Q: The target is a STAS/SEC14 domain-containing protein from Hymenobacter.

Target sequence: MPSRLFAPHPGHSSAPQLSDLQLLQELPHLRLLSDAATELLWADWRGPQTAATVQEGAEAVLAAVQAGGYTKLLNDNTHLTAMNVTAQEWDSIQVLPRLFSAGLQYLAWVYPSDPRGRCHTDSSVNRSPWPLVLTFEERQMALEWLWEH

Starting minibinder: SKKKLYRLYLQLLKKLEIKGGSKEAVEAFEKLYEKVKDMDDKEAPKILTFAAIFIIKYNFYLNQ

Computed backbone of the complex, before any changes:
Amino acid sequence: MPSRLFAPHPGHSSAPQLSDLQLLQELPHLRLLSDAATELLWADWRGPQTAATVQEGAEAVLAAVQAGGYTKLLNDNTHLTAMNVTAQEWDSIQVLPRLFSAGLQYLAWVYPSDPRGRCHTDSSVNRSPWPLVLTFEERQMALEWLWEH
Amino acid sequence: SKKKLYRLYLQLLKKLEIKGGSKEAVEAFEKLYEKVKDMDDKEAPKILTFAAIFIIKYNFYLNQ
């Protein structure tokens, strides 16, 4: 049991490339791409966000997980330019338990450069033990972590 | 490398604390970090992540 816990998965020679993912949906503020074989969903947040666009995007992510059965989410905020969402508005957006209920197991949260967005990320990642959420400064580290599952 | 691994370790340790991991499980995880912190940059993160997931799932099962 312990040896299987610590051993890399022998059938995988490389992680999927983000350039090879299938585009599922494109909104003005969010692209969703996926790889069904690895059960990976990439949420590529782009540009300025408001409470309305975050809510719309979060529901789109949830719908994609429900429909496609993705267990891994790359929540990518590297292209997010402004988080125009107050702390009170952010607290009202609670999708992590719903994502877990839909089957999501692992969420790699890549930080935005925006200071408010970084604060919101930190306030969210420890509200629930599931899905397992870790934060990353770099998208590649996040992808590598997800791929090991 | 070491800085990134330590940051991963602290995040996983926090998850163990949130799940109410036993004192023994937390201490075992801390000792594991000390054993792997100088290992290859690709292997040490895998070991820590798998150990933390195992502990979290085990505690979740026992507390249901």

A: All structures and binding effects here are predictions, not experimental findings.

Q: Would P45->L in the binder strengthen its grip on the target?

A: No, it weakens the predicted grip. P45, in binder helix 3, has no lasting target contact, and the leucine mutant cannot be placed reliably. Proline may help shape the helix, but the contacts offer no explanation.

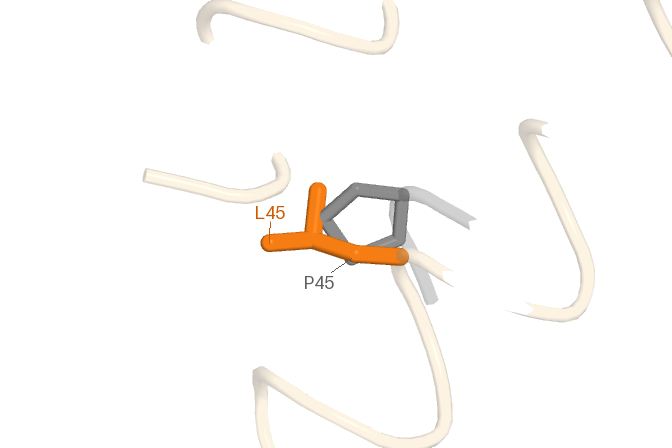
P45->L, with the old side chain gray and the new one orange; target residues, blue in close-ups, are too distant to appear here. Each close-up shows one of several predicted models, with close polar atoms joined by dashes; some don't hold up in repeat predictions, and the text doesn't count them.

Q: Would swapping the starting design for the F54->G mutant improve our hit?

A: No, it is predicted to be a lateral change. Neither residue at this helix 3 position engages the target steadily. The starting design remains the current lead.

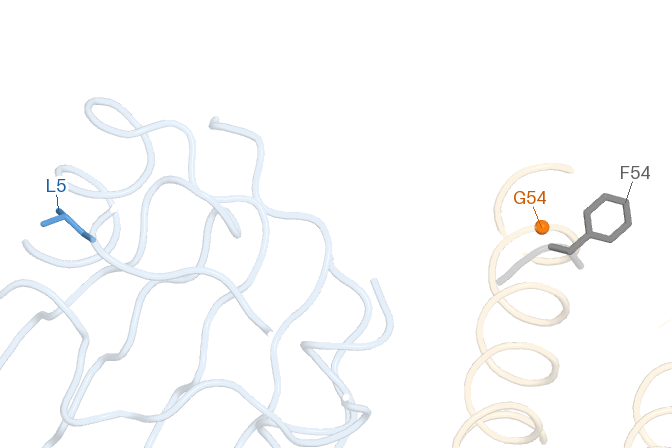
F54->G beside target L5.

Q: Suppose K57->A were present. Would this become a poorer binder?

A: Yes, a poorer one in the predictions. K57 in helix 3 rests against target W130, and with alanine no dependable binding arrangement emerges. Alanine is probably too short to cover the ring as lysine's long chain does.

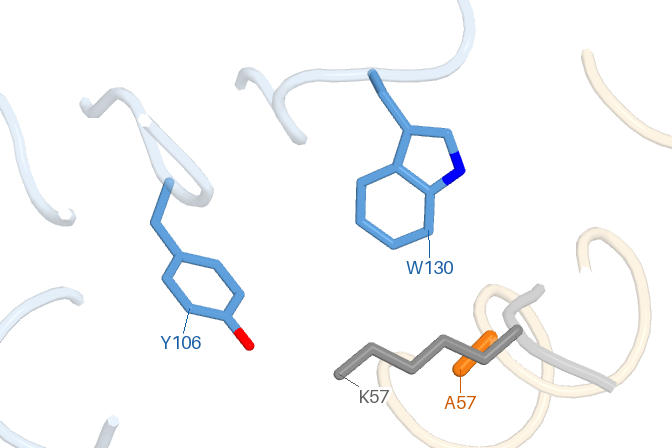
K57->A with target Y106 and W130.

Q: Is F60->E positive, negative or null for affinity?

A: Strongly positive, as modelled. F60 in helix 3 only grazes target W130, whereas glutamate lies against it and forms a hydrogen bond, plausibly with the ring's NH. Binder L8 also gains contact with target L134. This mutant becomes the current lead.

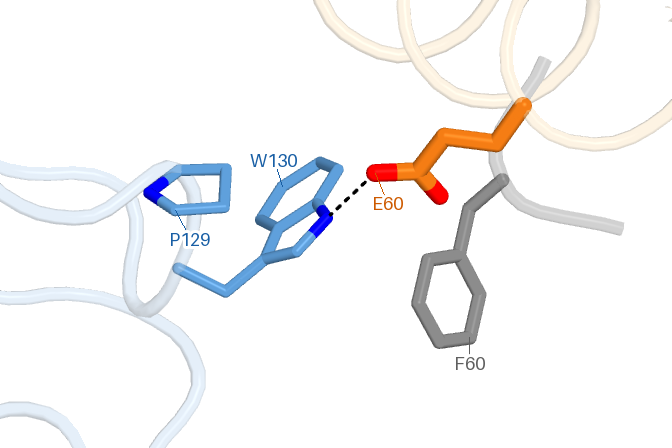
F60->E with target P129 and W130.

Q: Would adding K15->F tighten the grip?

A: No, predicted binding is far weaker. K15 in helix 1 hydrogen-bonds to target N126 and the backbone of V125 and V133, and leans on L132. Phenylalanine cannot donate those bonds, which may be why the mutant finds no convincing placement.

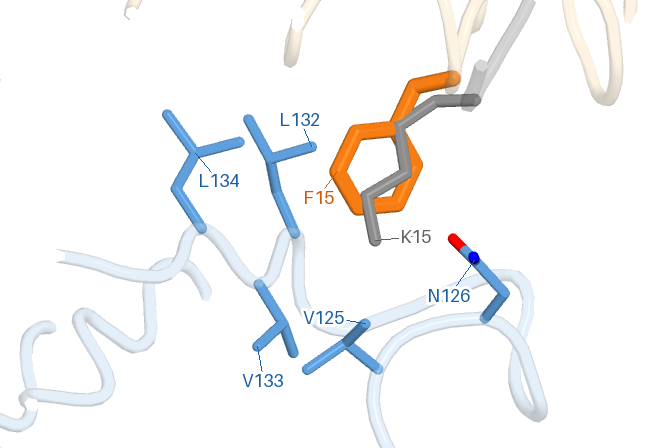
K15->F among target V125, N126, L132, V133 and L134.

Q: Would the F50->Y mutant improve on the current lead?

A: No, a large setback is predicted. F50 in helix 3 sits against the target's L5 and F6, while tyrosine holds no stable contact. The binder shifts: its K4 loses a salt bridge to target E138, and its Q11 loses contact with target L134 and the T135 backbone. The added hydroxyl may not fit.

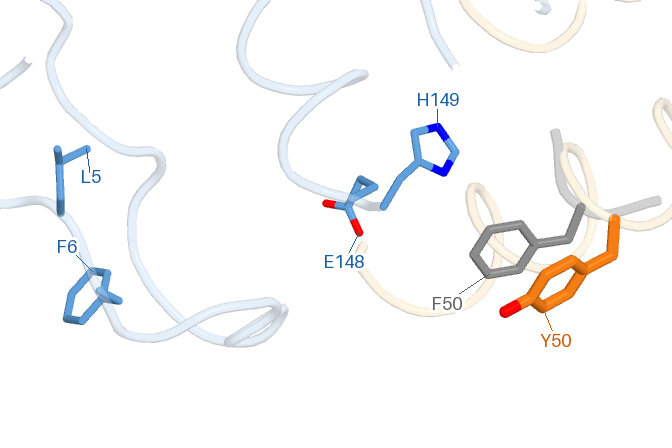
F50->Y with target L5, F6, E148 and H149.

Q: With Q11->M, would the binder be poorer?

A: Yes, much poorer by prediction. Q11 in helix 1 touches target L134 and hydrogen-bonds to both the backbone and side chain of T135. Methionine lacks the amide for those bonds and instead meets target E144 and W145, with the binder docked differently.

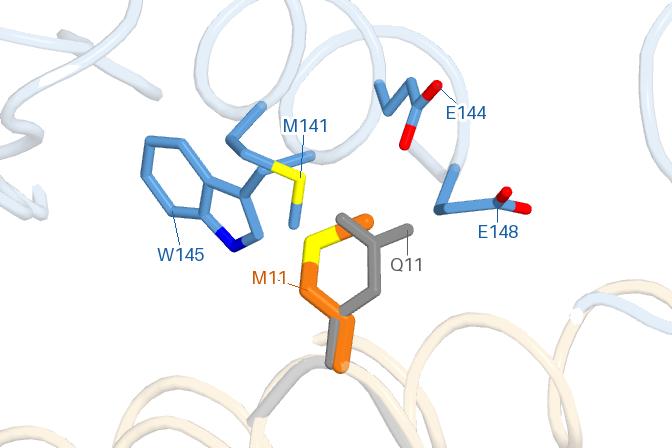
Q11->M with target M141, E144, W145 and E148.

Q: How does I56->W rate for affinity?

A: Strongly negative, the predictions say. I56 in helix 3 nestles against target W130, and the mutant's position on the target is uncertain. Tryptophan is presumably too bulky here.

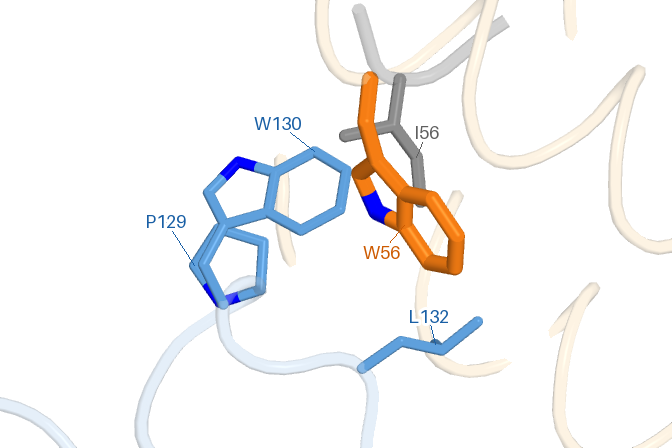
I56->W with target P129, W130 and L132.

Q: Would F50->D strengthen the binder's hold?

A: Yes, it strengthens predicted binding. Aspartate gives up the contacts with target L5 and F6 and only brushes H149, so contacts do not explain the gain. Since tyrosine also loses that packing, small size or negative charge may make the difference. The current lead is now F50->D + F60->E.

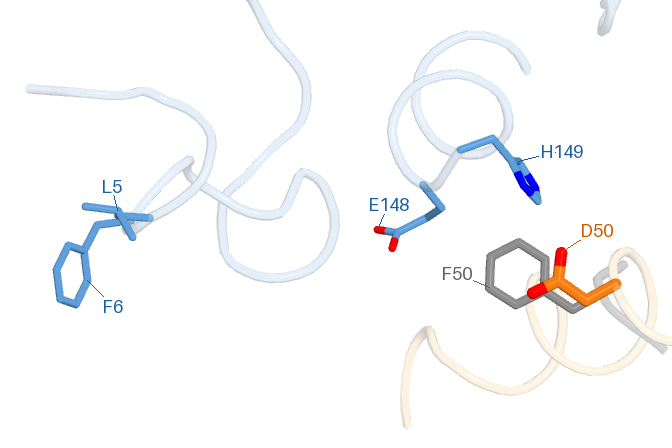
F50->D with target L5, F6, E148 and H149.

Q: Would switching to the I53->Y mutant improve our hit?

A: No, it is a sideways move in the predictions and is not kept. I53 in helix 3 contacts target Y106, W130 and L132. Tyrosine retains Y106 and W130 but exchanges L132 for a hydrogen bond to target Q105, apparently an even trade.

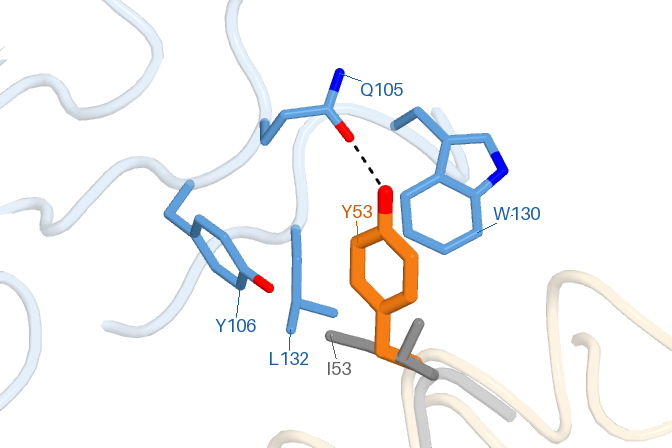
I53->Y with target Q105, Y106, W130 and L132.

Q: Suppose T49->V were present. Would binding suffer?

A: Yes, it is expected to suffer badly. T49 in helix 3 hydrogen-bonds to target W145 and fits against W145 and H149. Valine merely skims those residues and L134, while binder L12 and I53 lose target L134 and Y106, respectively. Valine is about threonine's size, which points to the missing hydroxyl.

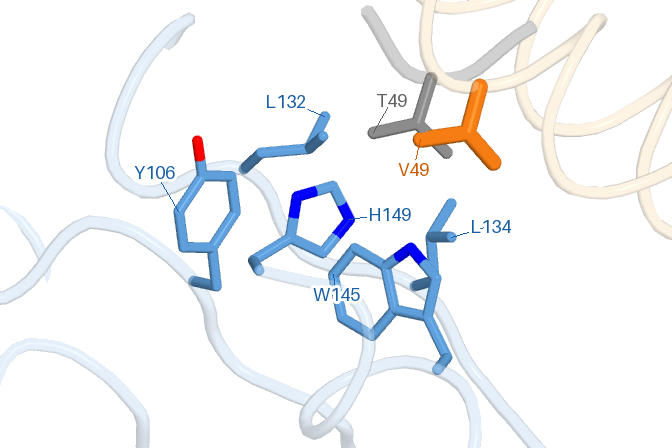
T49->V with target Y106, L132, L134, W145 and H149.

Q: Is Q11->K positive, negative or null?

A: Sharply negative for computed affinity. Lysine keeps the bond to the target's T135 backbone and reaches F136, but loses L134 and the bond to the T135 side chain. Binder K4 switches from target E138 to E144, binder L8 moves from target L134 to W145, and binder T49 stops packing against W145. The backbone bond alone seems insufficient.

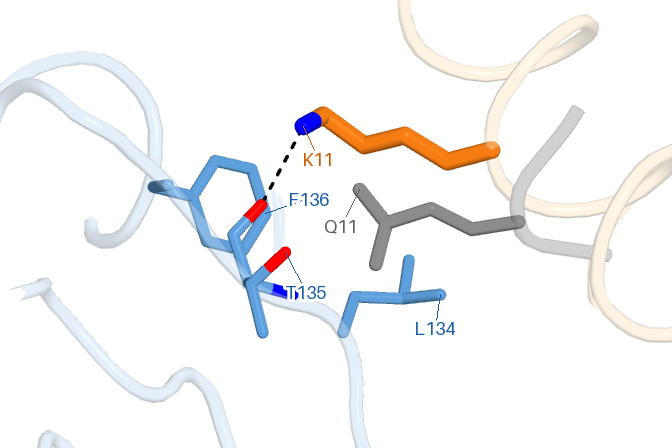
Q11->K with target L134, T135 and F136.

Q: Would T49->E give a firmer grip?

A: No, the modelled grip is much weaker. Glutamate touches target L132 and hydrogen-bonds to H149, but abandons W145. Binder L12 and I53 lose the same contacts as with valine, and binder K4 trades target E138 for E144. Polarity alone apparently cannot replace threonine's bond to W145.

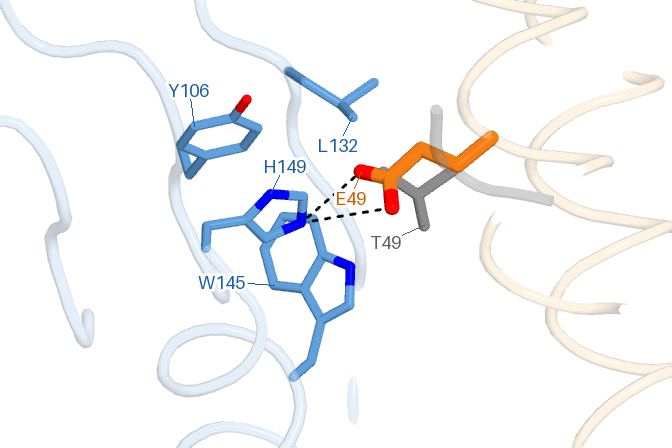
T49->E with target Y106, L132, W145 and H149.

Q: Would replacing the current lead with the Q11->I mutant be an improvement?

A: No, it is a major predicted setback. Isoleucine contacts target L134 and F136 but makes no hydrogen bonds to T135. The binder slides, bringing its R7, L8 and P45 against target M141, W145 and E148, respectively, while its K4 and L8 lose their former partners. Glutamine's amide probably keeps helix 1 aligned.

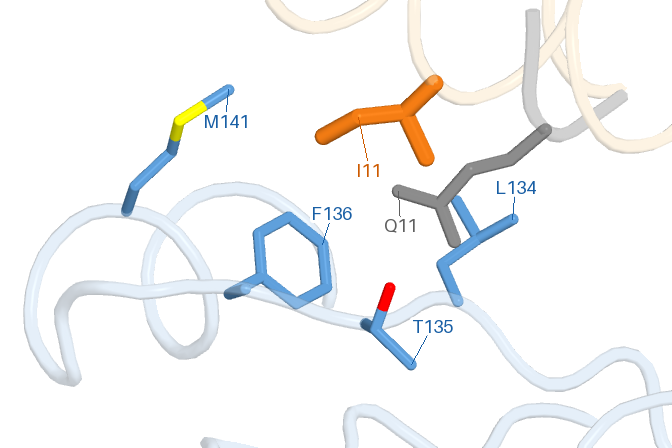
Q11->I with target L134, T135, F136 and M141.

Q: Would K19->F make this a poorer binder?

A: No, a better one is predicted. K19 in helix 1 contacts only target P129, while phenylalanine spreads across N126, S128 and P129, its flat ring perhaps covering that loop better. Binder Q11 also gains packing against target T135, and binder I56 against P129. The substitution joins the current lead.

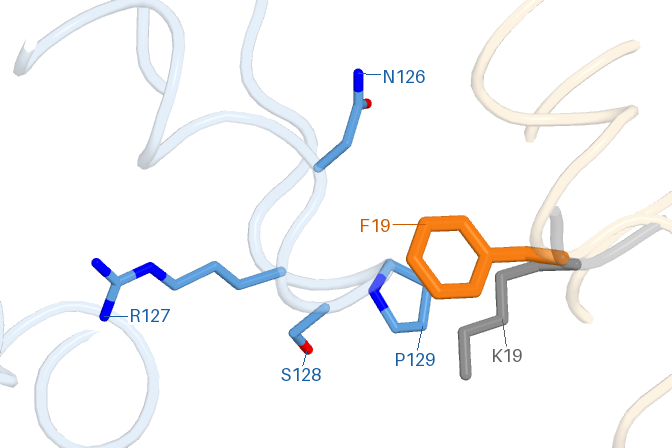
K19->F with target N126, R127, S128 and P129.

Q: How would you rate D41->N for affinity?

A: Most likely null, as computed. Neither side chain in this binder loop makes sustained contact with the target, so the charge seems unimportant. D41 stays.

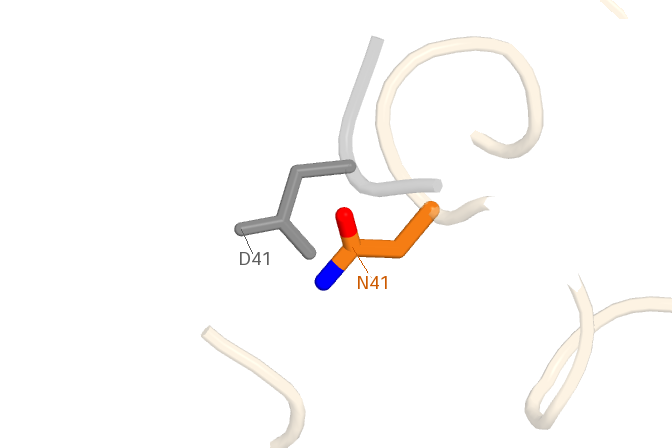
D41->N, with no target residue near enough to show.

Q: Would I18->Y strengthen binding?

A: No, predicted binding stays roughly where it is. Either residue in helix 1 lies against target N126. Binder K15 gains packing against target V133, but the larger ring appears to add little, and I18 stays.

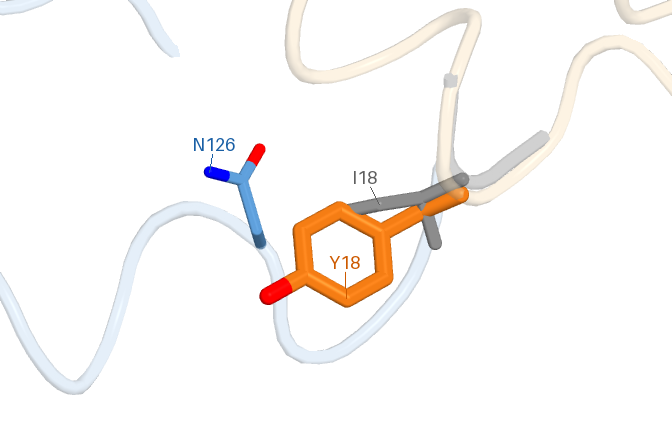
I18->Y beside target N126.

Q: Would trading the current lead for the R7->W mutant improve our hit?

A: No, the predicted change is lateral, so R7 stays. This helix 1 arginine hydrogen-bonds to the backbone and side chain of target T135. Tryptophan keeps only the backbone bond, which seems enough at this position.

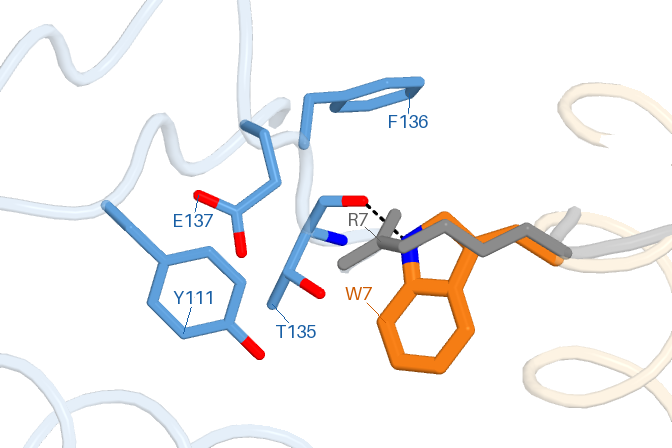
R7->W with target Y111, T135, F136 and E137.

Q: Which design comes out best overall?

A: F50->D + F60->E + K19->F, which has a confidently modelled interface and is predicted to bind far better than the start.

Its sequence: SKKKLYRLYLQLLKKLEIFGGSKEAVEAFEKLYEKVKDMDDKEAPKILTDAAIFIIKYNEYLNQ

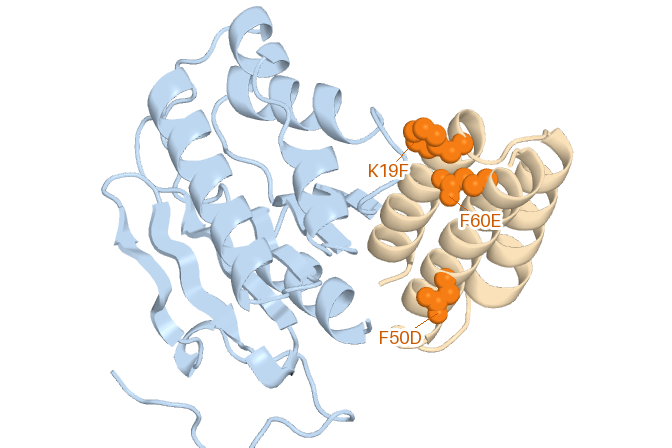
The whole final complex, with the target pale blue, the binder pale orange and side chains that differ from the start as orange spheres.

Q: What does this target want from a binder?

A: On binder helix 1, the predictions favor hydrogen bonds to the target strand spanning V133 to T135: glutamine at 11 for T135, and lysine at 15 for V133 and nearby V125 and N126. Binder L8 and L12 cover target L134, binder K4 pairs with target E138, and phenylalanine at 19 suits the target's P129 loop.

On helix 3, they favor threonine at 49 for its bond to target W145, and binder I53, I56, K57 and a hydrogen-bonding E60 around target W130. At binder position 50, aspartate does better than either aromatic residue tried. Binder positions 7, 18, 41, 53 and 54 tolerate the substitutions tried, without clear benefit.

The predictions argue against replacing the binder's Q11, K15 or T49, even with the polar alternatives tried at 11 and 49, and against leucine at 45, tyrosine at 50, tryptophan's bulk at 56 or trimming 57 to alanine.